# Mutations in an antibody Fv modelled against Gin

The starting antibody Fv covered three stretches of Gin, a bacterial inhibitor of sigma-G: a loop near the N-terminus, a helix bearing charged side chains and a methionine, and the loop that follows this helix. All structures and effects reported here were computed, and real binding may differ.

Target sequence: MKNEDKLNVCISCNRDETIVPLVAITFAQQPTWICTQCLPTLIHEPQRLVEKFRSMDIDNTVDRQID

Starting design: VH: QVQLQESGPGLVKPSETLSLTCTVSGGSISISSYDWGWIRQPPGKGLEWIGSISRKGYTFYNPSLKSRVTISVDTSKNQFSLKMNSMTAADTAVYYCAREGKVRSENYPGLLSNFFDYWGQGTLVTVSS VL: QSALTQPPSVSGAPGQRVAISCTGSSADTGGPILVHWYQQLPRTAPKLLIYGDGNRPSGVPDRFSGSQSGTSASLVITGLQPEDEADYFCQSDASHTVARVFGTGTKVTVL

The predicted pose of the binder on its target:
């Protein structure tokens, strides 16, 4: 169940679901979203999106205040 | 506390390869949850990200520099390195190494962004005959 | 690959409030962004001031604050002090690529 104030975004361009339609996909057993304007990139240049997924590896998220 | 220090030559001839090393102390590259990046700044100008390397060994490069940049890690020495081929006068800059963290948006849970929390002091690299 | 525009300079008297904008184009950023801020004192390395949704690292005075909406962000310095005279850079991630993108930089002058 999704919070009413929290929106999904396109992994490629960050546009949220109120601006563009999002397509749900699965990468590495994780749900991810891509918008209809970025979907051609996934189809024709998939390595670019895989590289972006790796750059945004959520296992490395820093949640604590740094210092 | 984690500290970063750049080392390498301050002068490089045109067309040659720059090689810099960043030594990390006060923390381990191999067990850290952070990525490690290189950023440069031409004198009197702004900051330009060169590239980063993840703890898993994936490299990410500025698309405008990608063809001539290589970043690597040596976990046994707790160091990561930058090589940049085909140097020109336009590459004269202060080169920084930095630790790169990720943060998640509170409002868009799938939105992540990279930032640089600790920086080395920088090393000036001049490209000149 | 400059996707983030900042004013070249801002100024204020001691004790005053200054604000620095950081604006991406919709073509370059696409949607909401997280913006981080760095202070660079003369002849020193940049120092992280603000990251994420306005988080301040330990040791950064609370007169520095950050906010963002859509593709724009703002750094606000209240109670401006002489030691705040520095260059300030915003930074985020590019749309569509892996690039980390810095803003054009803003020189803050204390009058």
């Amino acid at each position: 169940m999704k919070n009413e104030d929290k929106l999904n975004v396109c992994i490629s361009c960050n546009r949220d679901e109120t601006i563009v339609p999002l397509v749900a996909i699965t990468f590495a057993q994780q749900p991810t979203w891509i918008c209809t304007q970025c979907l051609p990139t996934l189809i024709h240049e998939p390595q670019r999106l895989v590289e972006k997924f790796r750059s945004m590896d959520i296992d490395n998220t820093v949640d604590r205040q740094i210092d | 506390q984690v500290q970063l220090q750049e080392s390498g030559p301050g002068l490089v001839k045109p067309s040659e390869t720059l090689s810099l090393t960043c030594t990390v102390s006060g923390g381990s590259i191999s067990i850290s949850s952070y990525d490690w990046g290189w950023i440069r700044q031409p004198p009197g100008k702004g900051l330009e990200w060169i590239g980063s390397i993840s703890r898993k060994g994936y490299t990410f490069y500025n698309p405008s520099l990608k063809s001539r940049v290589t970043i690597s890690v040596d976990t046994s020495k707790n160091q990561f390195s930058l090589k940049m081929n085909s140097m020109t006068a336009a590459d004269t800059a202060v080169y920084y190494c930095a630790r790169e963290g990720k943060v998640r948006s509170e409002n868009y849970p799938g939105l992540l962004s990279n930032f640089f929390d600790y920086w080395g002091q920088g090393t000036l690299v001049t490209v000149s005959s | 690959q400059s996707a983030l525009t900042q004013p070249p300079s801002v100024s204020g008297a001691p004790g005053q409030r200054v604000a620095i904008s950081c604006t991406g184009s919709s073509a370059d950023t696409g949607g909401p962004i997280l913006v981080h801020w760095y202070q660079q004192l003369p002849r020193t390395a940049p120092k992280l001031l603000i990251y994420g949704d306005g988080n301040r690292p330990s040791g950064v005075p609370d007169r520095f604050s950050g906010s963002q909406s859509g593709t724009s962000a703002s750094l606000v310095i209240t109670g401006l002090q002489p030691e705040d005279e520095a260059d300030y850079f915003c930074q985020s991630d590019a749309s569509h690529t892996v690039a980390r993108v810095f803003g054009t930089g803003t020189k803050v002058t204390v009058l």

Binder residues carry the prefix H: (heavy chain) or L: (light chain), and residues without a prefix belong to the target. Numbering runs sequentially along each chain. Each mutant was built on and compared with the working design, the best one up to that point.

## 1. H:N114L

H:N114, in CDR-H3, grazed S55 and M56. Leucine left predicted affinity about the same. It settled against M56, a suitable nonpolar partner, but a backbone hydrogen bond from L:P32 to N14 was lost, possibly offsetting the gain. The mutation was not kept.

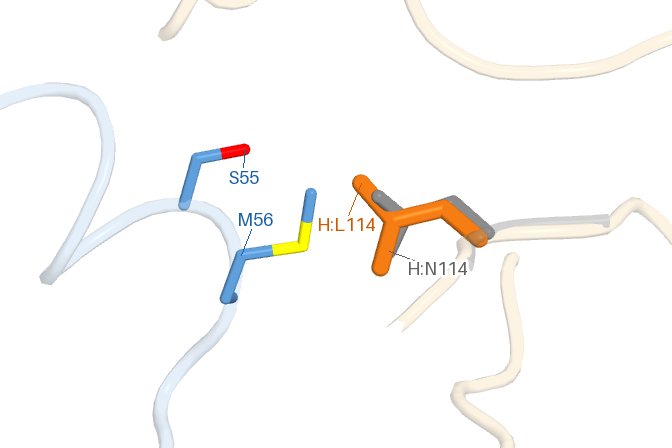
H:N114L beside S55 and M56, with the old side chain in gray, the new one in orange and target residues in blue. Here and below, any dashes link polar atoms that lie close in one sampled model; the description keeps to bonds found in a majority of the models.

## 2. H:K56R

H:K56, in CDR-H2, formed a salt bridge with D57. With arginine, the modelled interaction was essentially unchanged, and lysine stayed. The salt bridge moved to D59, apparently trading one acidic partner for an equivalent one.

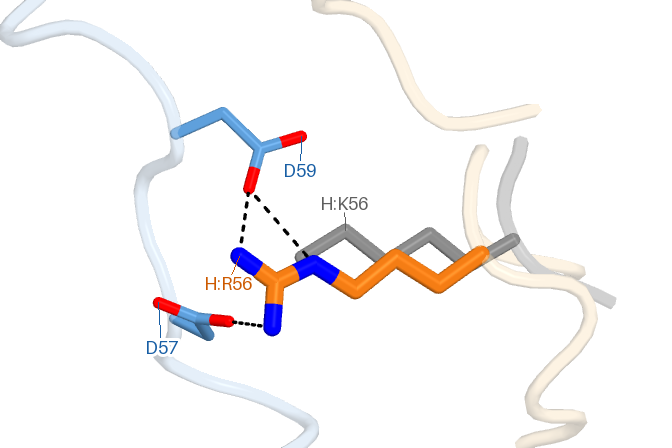
H:K56R with D57 and D59.

## 3. L:H96F

L:H96, in CDR-L3, lay against C13 and hydrogen-bonded to S12, including a link between backbones. The phenylalanine mutant was predicted to bind about as tightly and was set aside. It retained the C13 contact without the S12 bonds, suggesting that these were dispensable or compensated elsewhere.

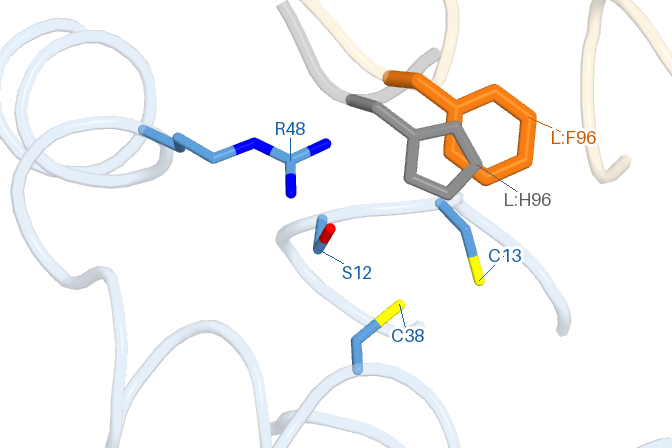
L:H96F with S12, C13, C38 and R48.

## 4. H:R104H

H:R104, in CDR-H3, rested on T61. Predicted affinity held level with histidine, so arginine remained. The shorter side chain made no lasting contact with the target, implying that the T61 contact contributed little.

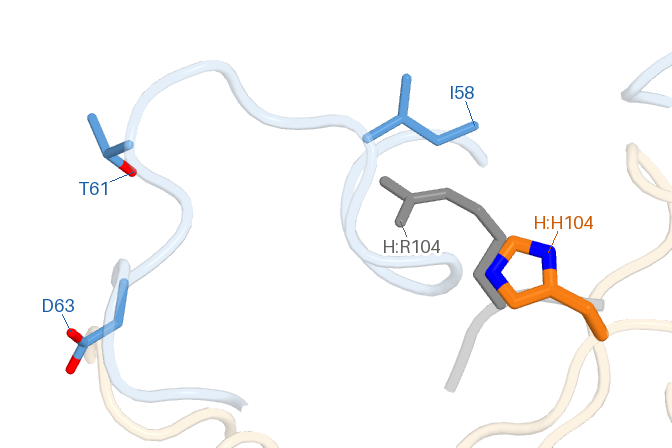
H:R104H near I58, T61 and D63.

## 5. H:Y108S

The ring of H:Y108, in CDR-H3, covered L7, V9 and D16. Serine made no clear difference to predicted binding and was not adopted. It only brushed L7 and V9, and the contacts did not explain why losing the ring cost so little.

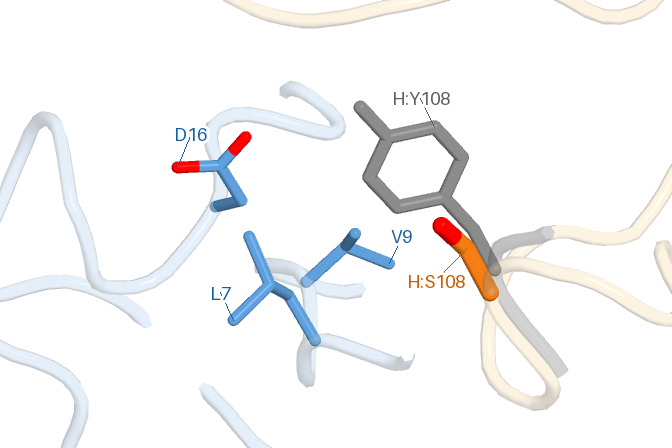
H:Y108S with L7, V9 and D16.

## 6. L:D93S

L:D93, in CDR-L3, sat against M56. The serine mutant was expected to be a comparable binder and was not retained. Serine had no stable partner, and the pose shifted: H:K102 exchanged M56 for I58, and H:R104 hydrogen-bonded to Q30. Gains and losses seemed to balance.

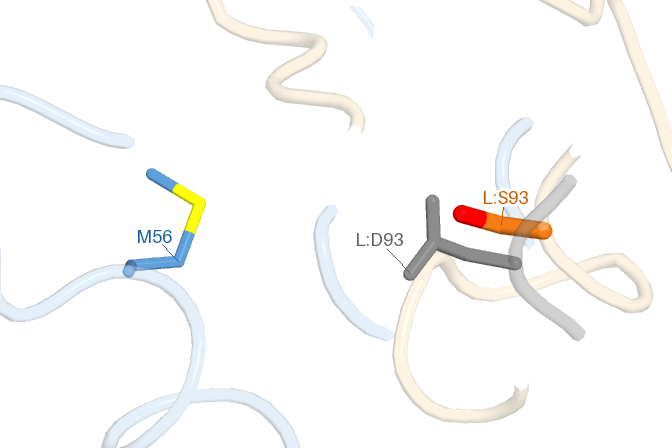
L:D93S beside M56.

## 7. H:V103H

H:V103, in CDR-H3, lightly touched T61 and V62. The modelled interaction was neither stronger nor weaker with histidine, and valine was kept. Histidine merely skimmed D63, so neither side chain appeared to engage the target much.

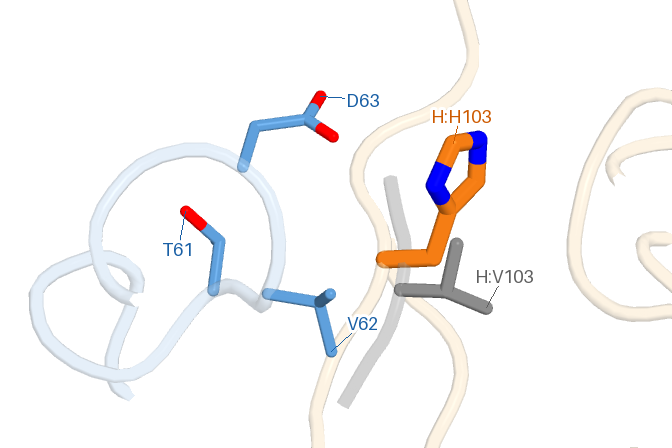
H:V103H near T61, V62 and D63.

## 8. H:L112I

H:L112, in CDR-H3, lay against M56 at the end of the target helix. With isoleucine, predicted affinity rose, and the mutant became the working design.

Isoleucine contacted I58 as well as M56. H:K102 also gained contacts with D57 and I58, and H:S33 with T61, although hydrogen bonds to N60 and the I66 backbone were lost. Leucine and isoleucine have the same size but branch at different carbons, so the gain probably came from a better fit to the hydrophobic M56–I58 patch.

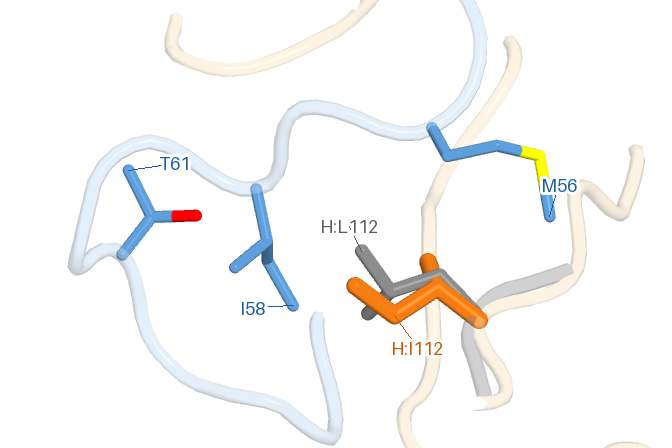
H:L112I with M56, I58 and T61.

## 9. H:S113K

The neighbouring H:S113 had no consistent contact with the target. Lysine left predicted affinity where it was and was not carried forward. It just reached N14 and formed no salt bridge, which probably left its charge with little to contribute.

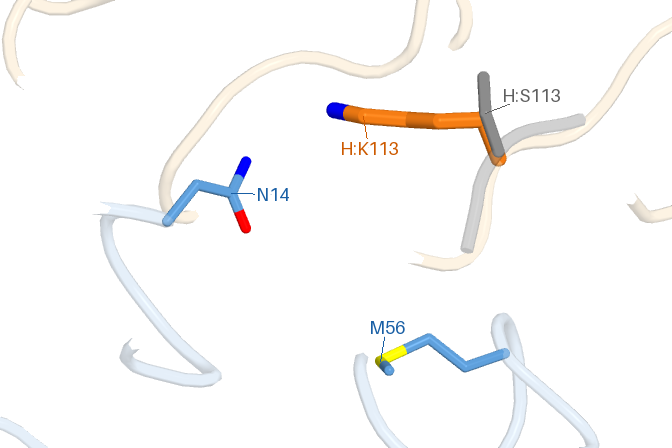
H:S113K near N14 and M56.

## 10. L:P32Y

L:P32, in CDR-L1, now made only glancing contact with V9, N14 and D16. The tyrosine mutant was predicted to bind much like the working design, which stayed in place. Tyrosine bonded to N14 through its backbone, and both lay against and hydrogen-bonded to D16. H:Y108 lost its D16 contact, so one tyrosine may simply have taken over from the other.

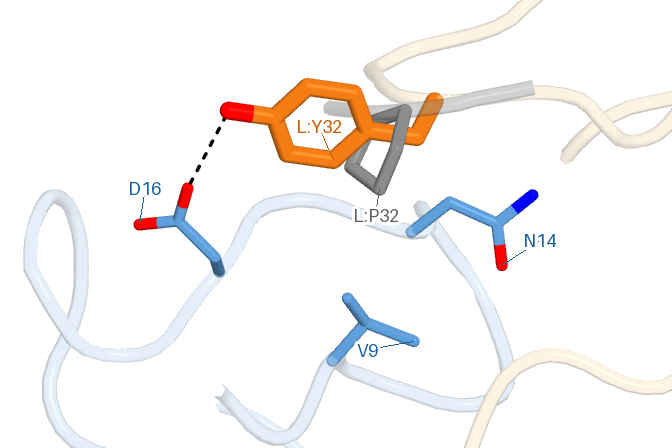
L:P32Y with V9, N14 and D16.

## 11. H:F60V

H:F60, in CDR-H2, spanned E51, R54 and S55 on the target helix. The valine mutant was expected to be a weaker binder and was discarded.

Valine reached only E51, and the pose shifted. The salt bridges from H:K56 to D57 and from H:K66 to E51 broke, while E51 paired with H:K102 and came close to the like-charged H:D35. The flat ring had probably helped to seat the binder on the helix.

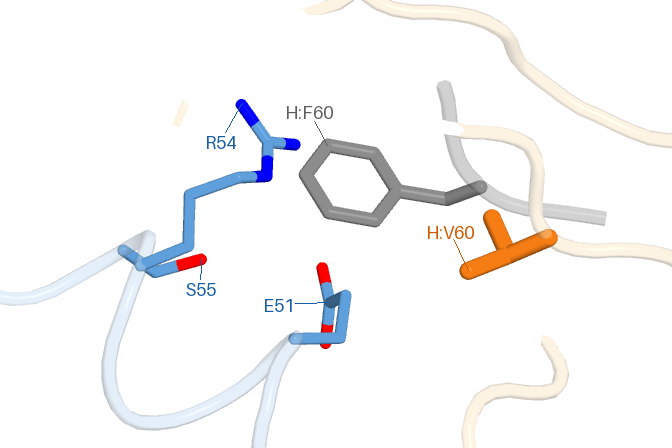
H:F60V with E51, R54 and S55.

## 12. H:F60W/H:D117I

This mutant combined tryptophan at H:F60, on the same helix face, with isoleucine at H:D117, a CDR-H3 residue then lacking a steady contact. It was predicted to bind more weakly and was dropped. No reliable placement emerged, so new contacts could not be assigned. The larger ring may have fitted poorly, or the aspartate may have supported CDR-H3, but the two effects could not be separated.

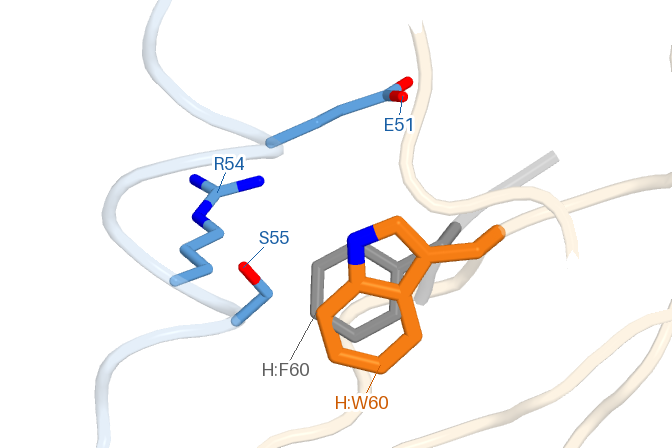
H:F60W with E51, R54 and S55.

## 13. H:P109R

H:P109, in CDR-H3, touched only K6 in the target's N-terminal loop. Arginine made the modelled interaction stronger, and this mutant became the working design.

H:R109 lay along K6, N8 and W33, hydrogen-bonded to the K6 backbone, and formed backbone-to-backbone bonds with L7 and V9. Proline lacks an amide hydrogen and restricts the chain, so its removal probably let the two backbones pair. The long arginine side chain may have added to this by reaching W33.

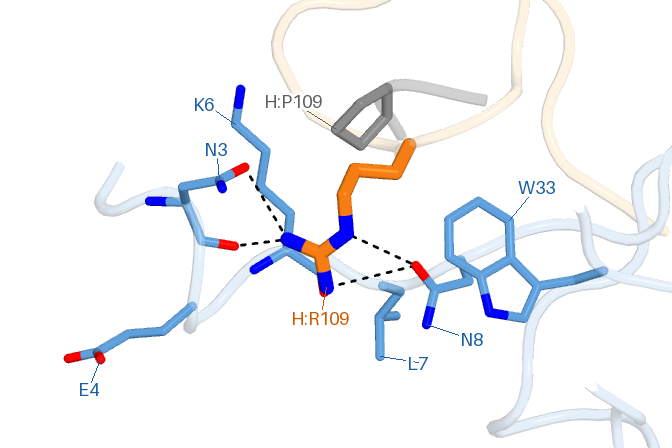
H:P109R with N3, E4, K6, L7, N8 and W33.

## 14. H:Y58R

H:Y58, in CDR-H2, leaned on R54. Predicted affinity fell with arginine, and tyrosine was retained. The new positive charge lay close to R54, the pose shifted, and H:K56 lost its salt bridge with D57. Repulsion had probably replaced a favorable contact between an aromatic ring and the target's arginine.

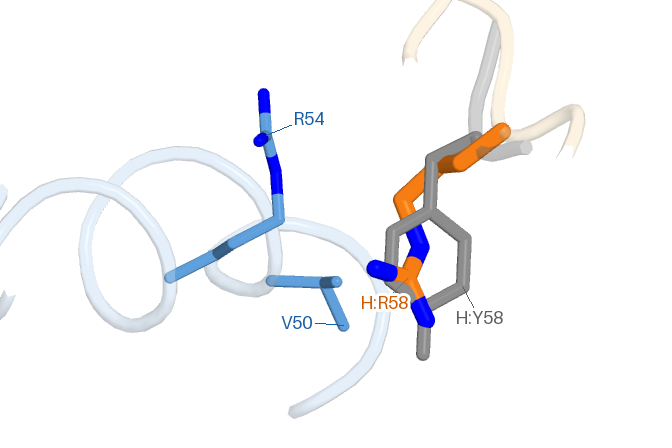
H:Y58R with V50 and R54, with the old binder laid onto the new pose.

## 15. L:R100L

L:R100, in CDR-L3, was by now in only faint contact with S55. The leucine mutant was predicted to bind more weakly and was rejected. Leucine made no persistent contact, H:I112 and L:D93 both lost M56, and H:L111 lost N14. The arginine may therefore have acted indirectly, holding nearby loops in position.

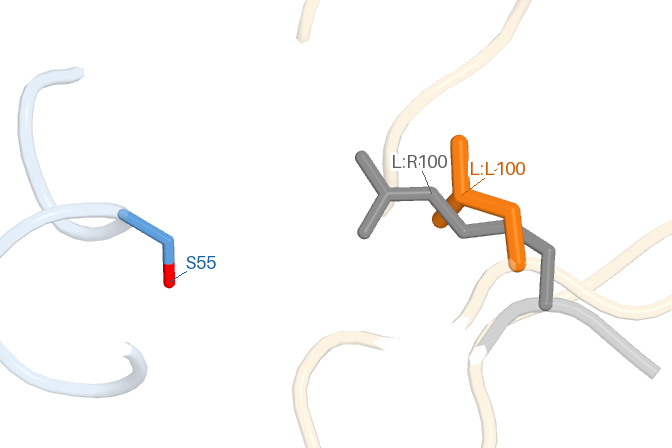
L:R100L near S55.

## 16. H:S33N/L:G30Y

H:S33, in CDR-H1, grazed D63, and L:G30, in CDR-L1, grazed I19. The double mutant was expected to be a stronger binder and became the working design.

H:N33 rested against N60 and T61, polar neighbours that suit an amide, while L:Y30 met R15, where a ring can lie against an arginine. Contacts from H:R55 to D59 and from H:Y108 to D16 were lost, as was a hydrogen bond from L:H96 to S12. Both larger side chains plausibly extended the interface, but neither was tested alone.

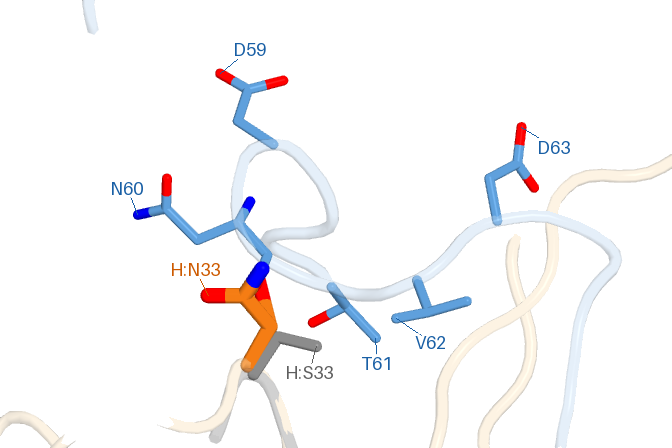
H:S33N with D59, N60, T61, V62 and D63.

## 17. H:F60D

In the working design, H:F60 covered R54 and S55. The modelled interaction got weaker with aspartate, so phenylalanine stayed. Aspartate gave up both contacts and put a negative charge near E51. Repulsion likely compounded the loss of phenylalanine's fit, since the uncharged valine had also been unfavorable.

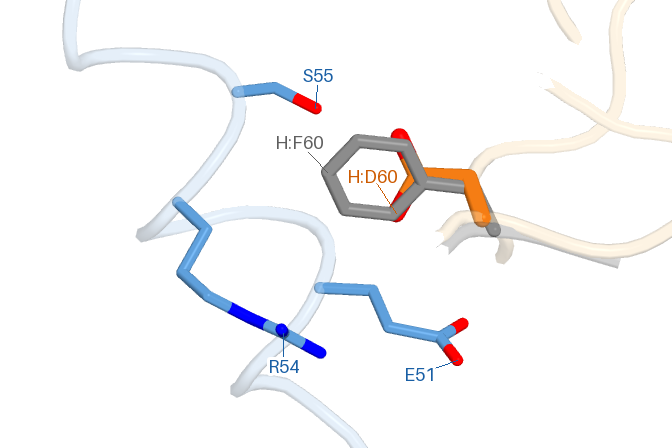
H:F60D with E51, R54 and S55.

## 18. H:G57L

H:G57, in CDR-H2, had no regular partner on the target. Predicted affinity was about the same with leucine, which was not adopted. Leucine also stayed clear of the target. Elsewhere, H:R55 gained a salt bridge with D57 while H:K102 and H:R104 lost I58, changes that may have cancelled out.

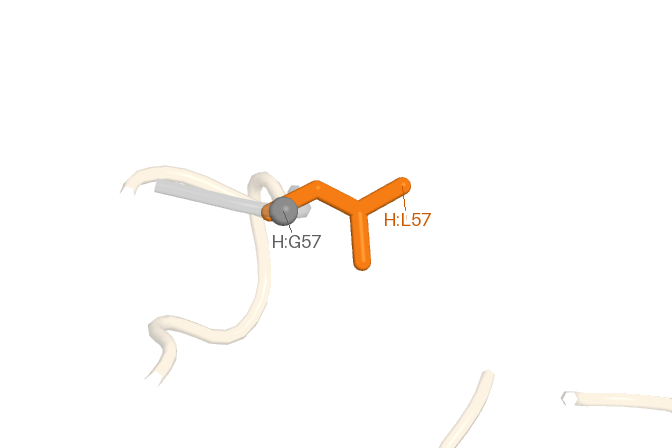
H:G57L, with no target residue close enough to be drawn.

## The final design

The best design was mutant 16, carrying H:S33N/H:P109R/H:L112I/L:G30Y. It was predicted to bind far more tightly than the starting Fv, with moderate confidence in the modelled interface.

Final design: VH: QVQLQESGPGLVKPSETLSLTCTVSGGSISISNYDWGWIRQPPGKGLEWIGSISRKGYTFYNPSLKSRVTISVDTSKNQFSLKMNSMTAADTAVYYCAREGKVRSENYRGLISNFFDYWGQGTLVTVSS VL: QSALTQPPSVSGAPGQRVAISCTGSSADTYGPILVHWYQQLPRTAPKLLIYGDGNRPSGVPDRFSGSQSGTSASLVITGLQPEDEADYFCQSDASHTVARVFGTGTKVTVL

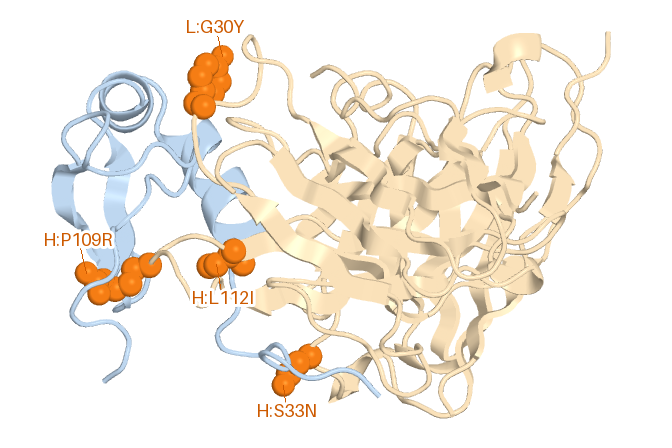
The whole final complex, with the target in pale blue, the binder in pale orange and side chains that differ from the start as orange spheres.

## What the predictions favored against Gin

In CDR-H3, the predictions favored isoleucine at H:112 to fit the hydrophobic M56–I58 patch, and arginine at H:109, whose backbone paired with L7 and V9 while its side chain reached W33. On the target helix, they favored phenylalanine at H:60 and tyrosine at H:58 over R54 and S55. They also favored keeping L:R100, apparently as a support for the contacts with M56. Asparagine at H:33 against N60 and T61 and tyrosine at L:30 against R15 were supported only as a pair.

The predictions disfavored positive charge beside R54, negative charge beside E51, and a small side chain at H:60. Larger side chains that still scarcely reached the target, as at H:57, H:103 and H:113, brought no predicted benefit, and neither did exchanging one salt bridge for another.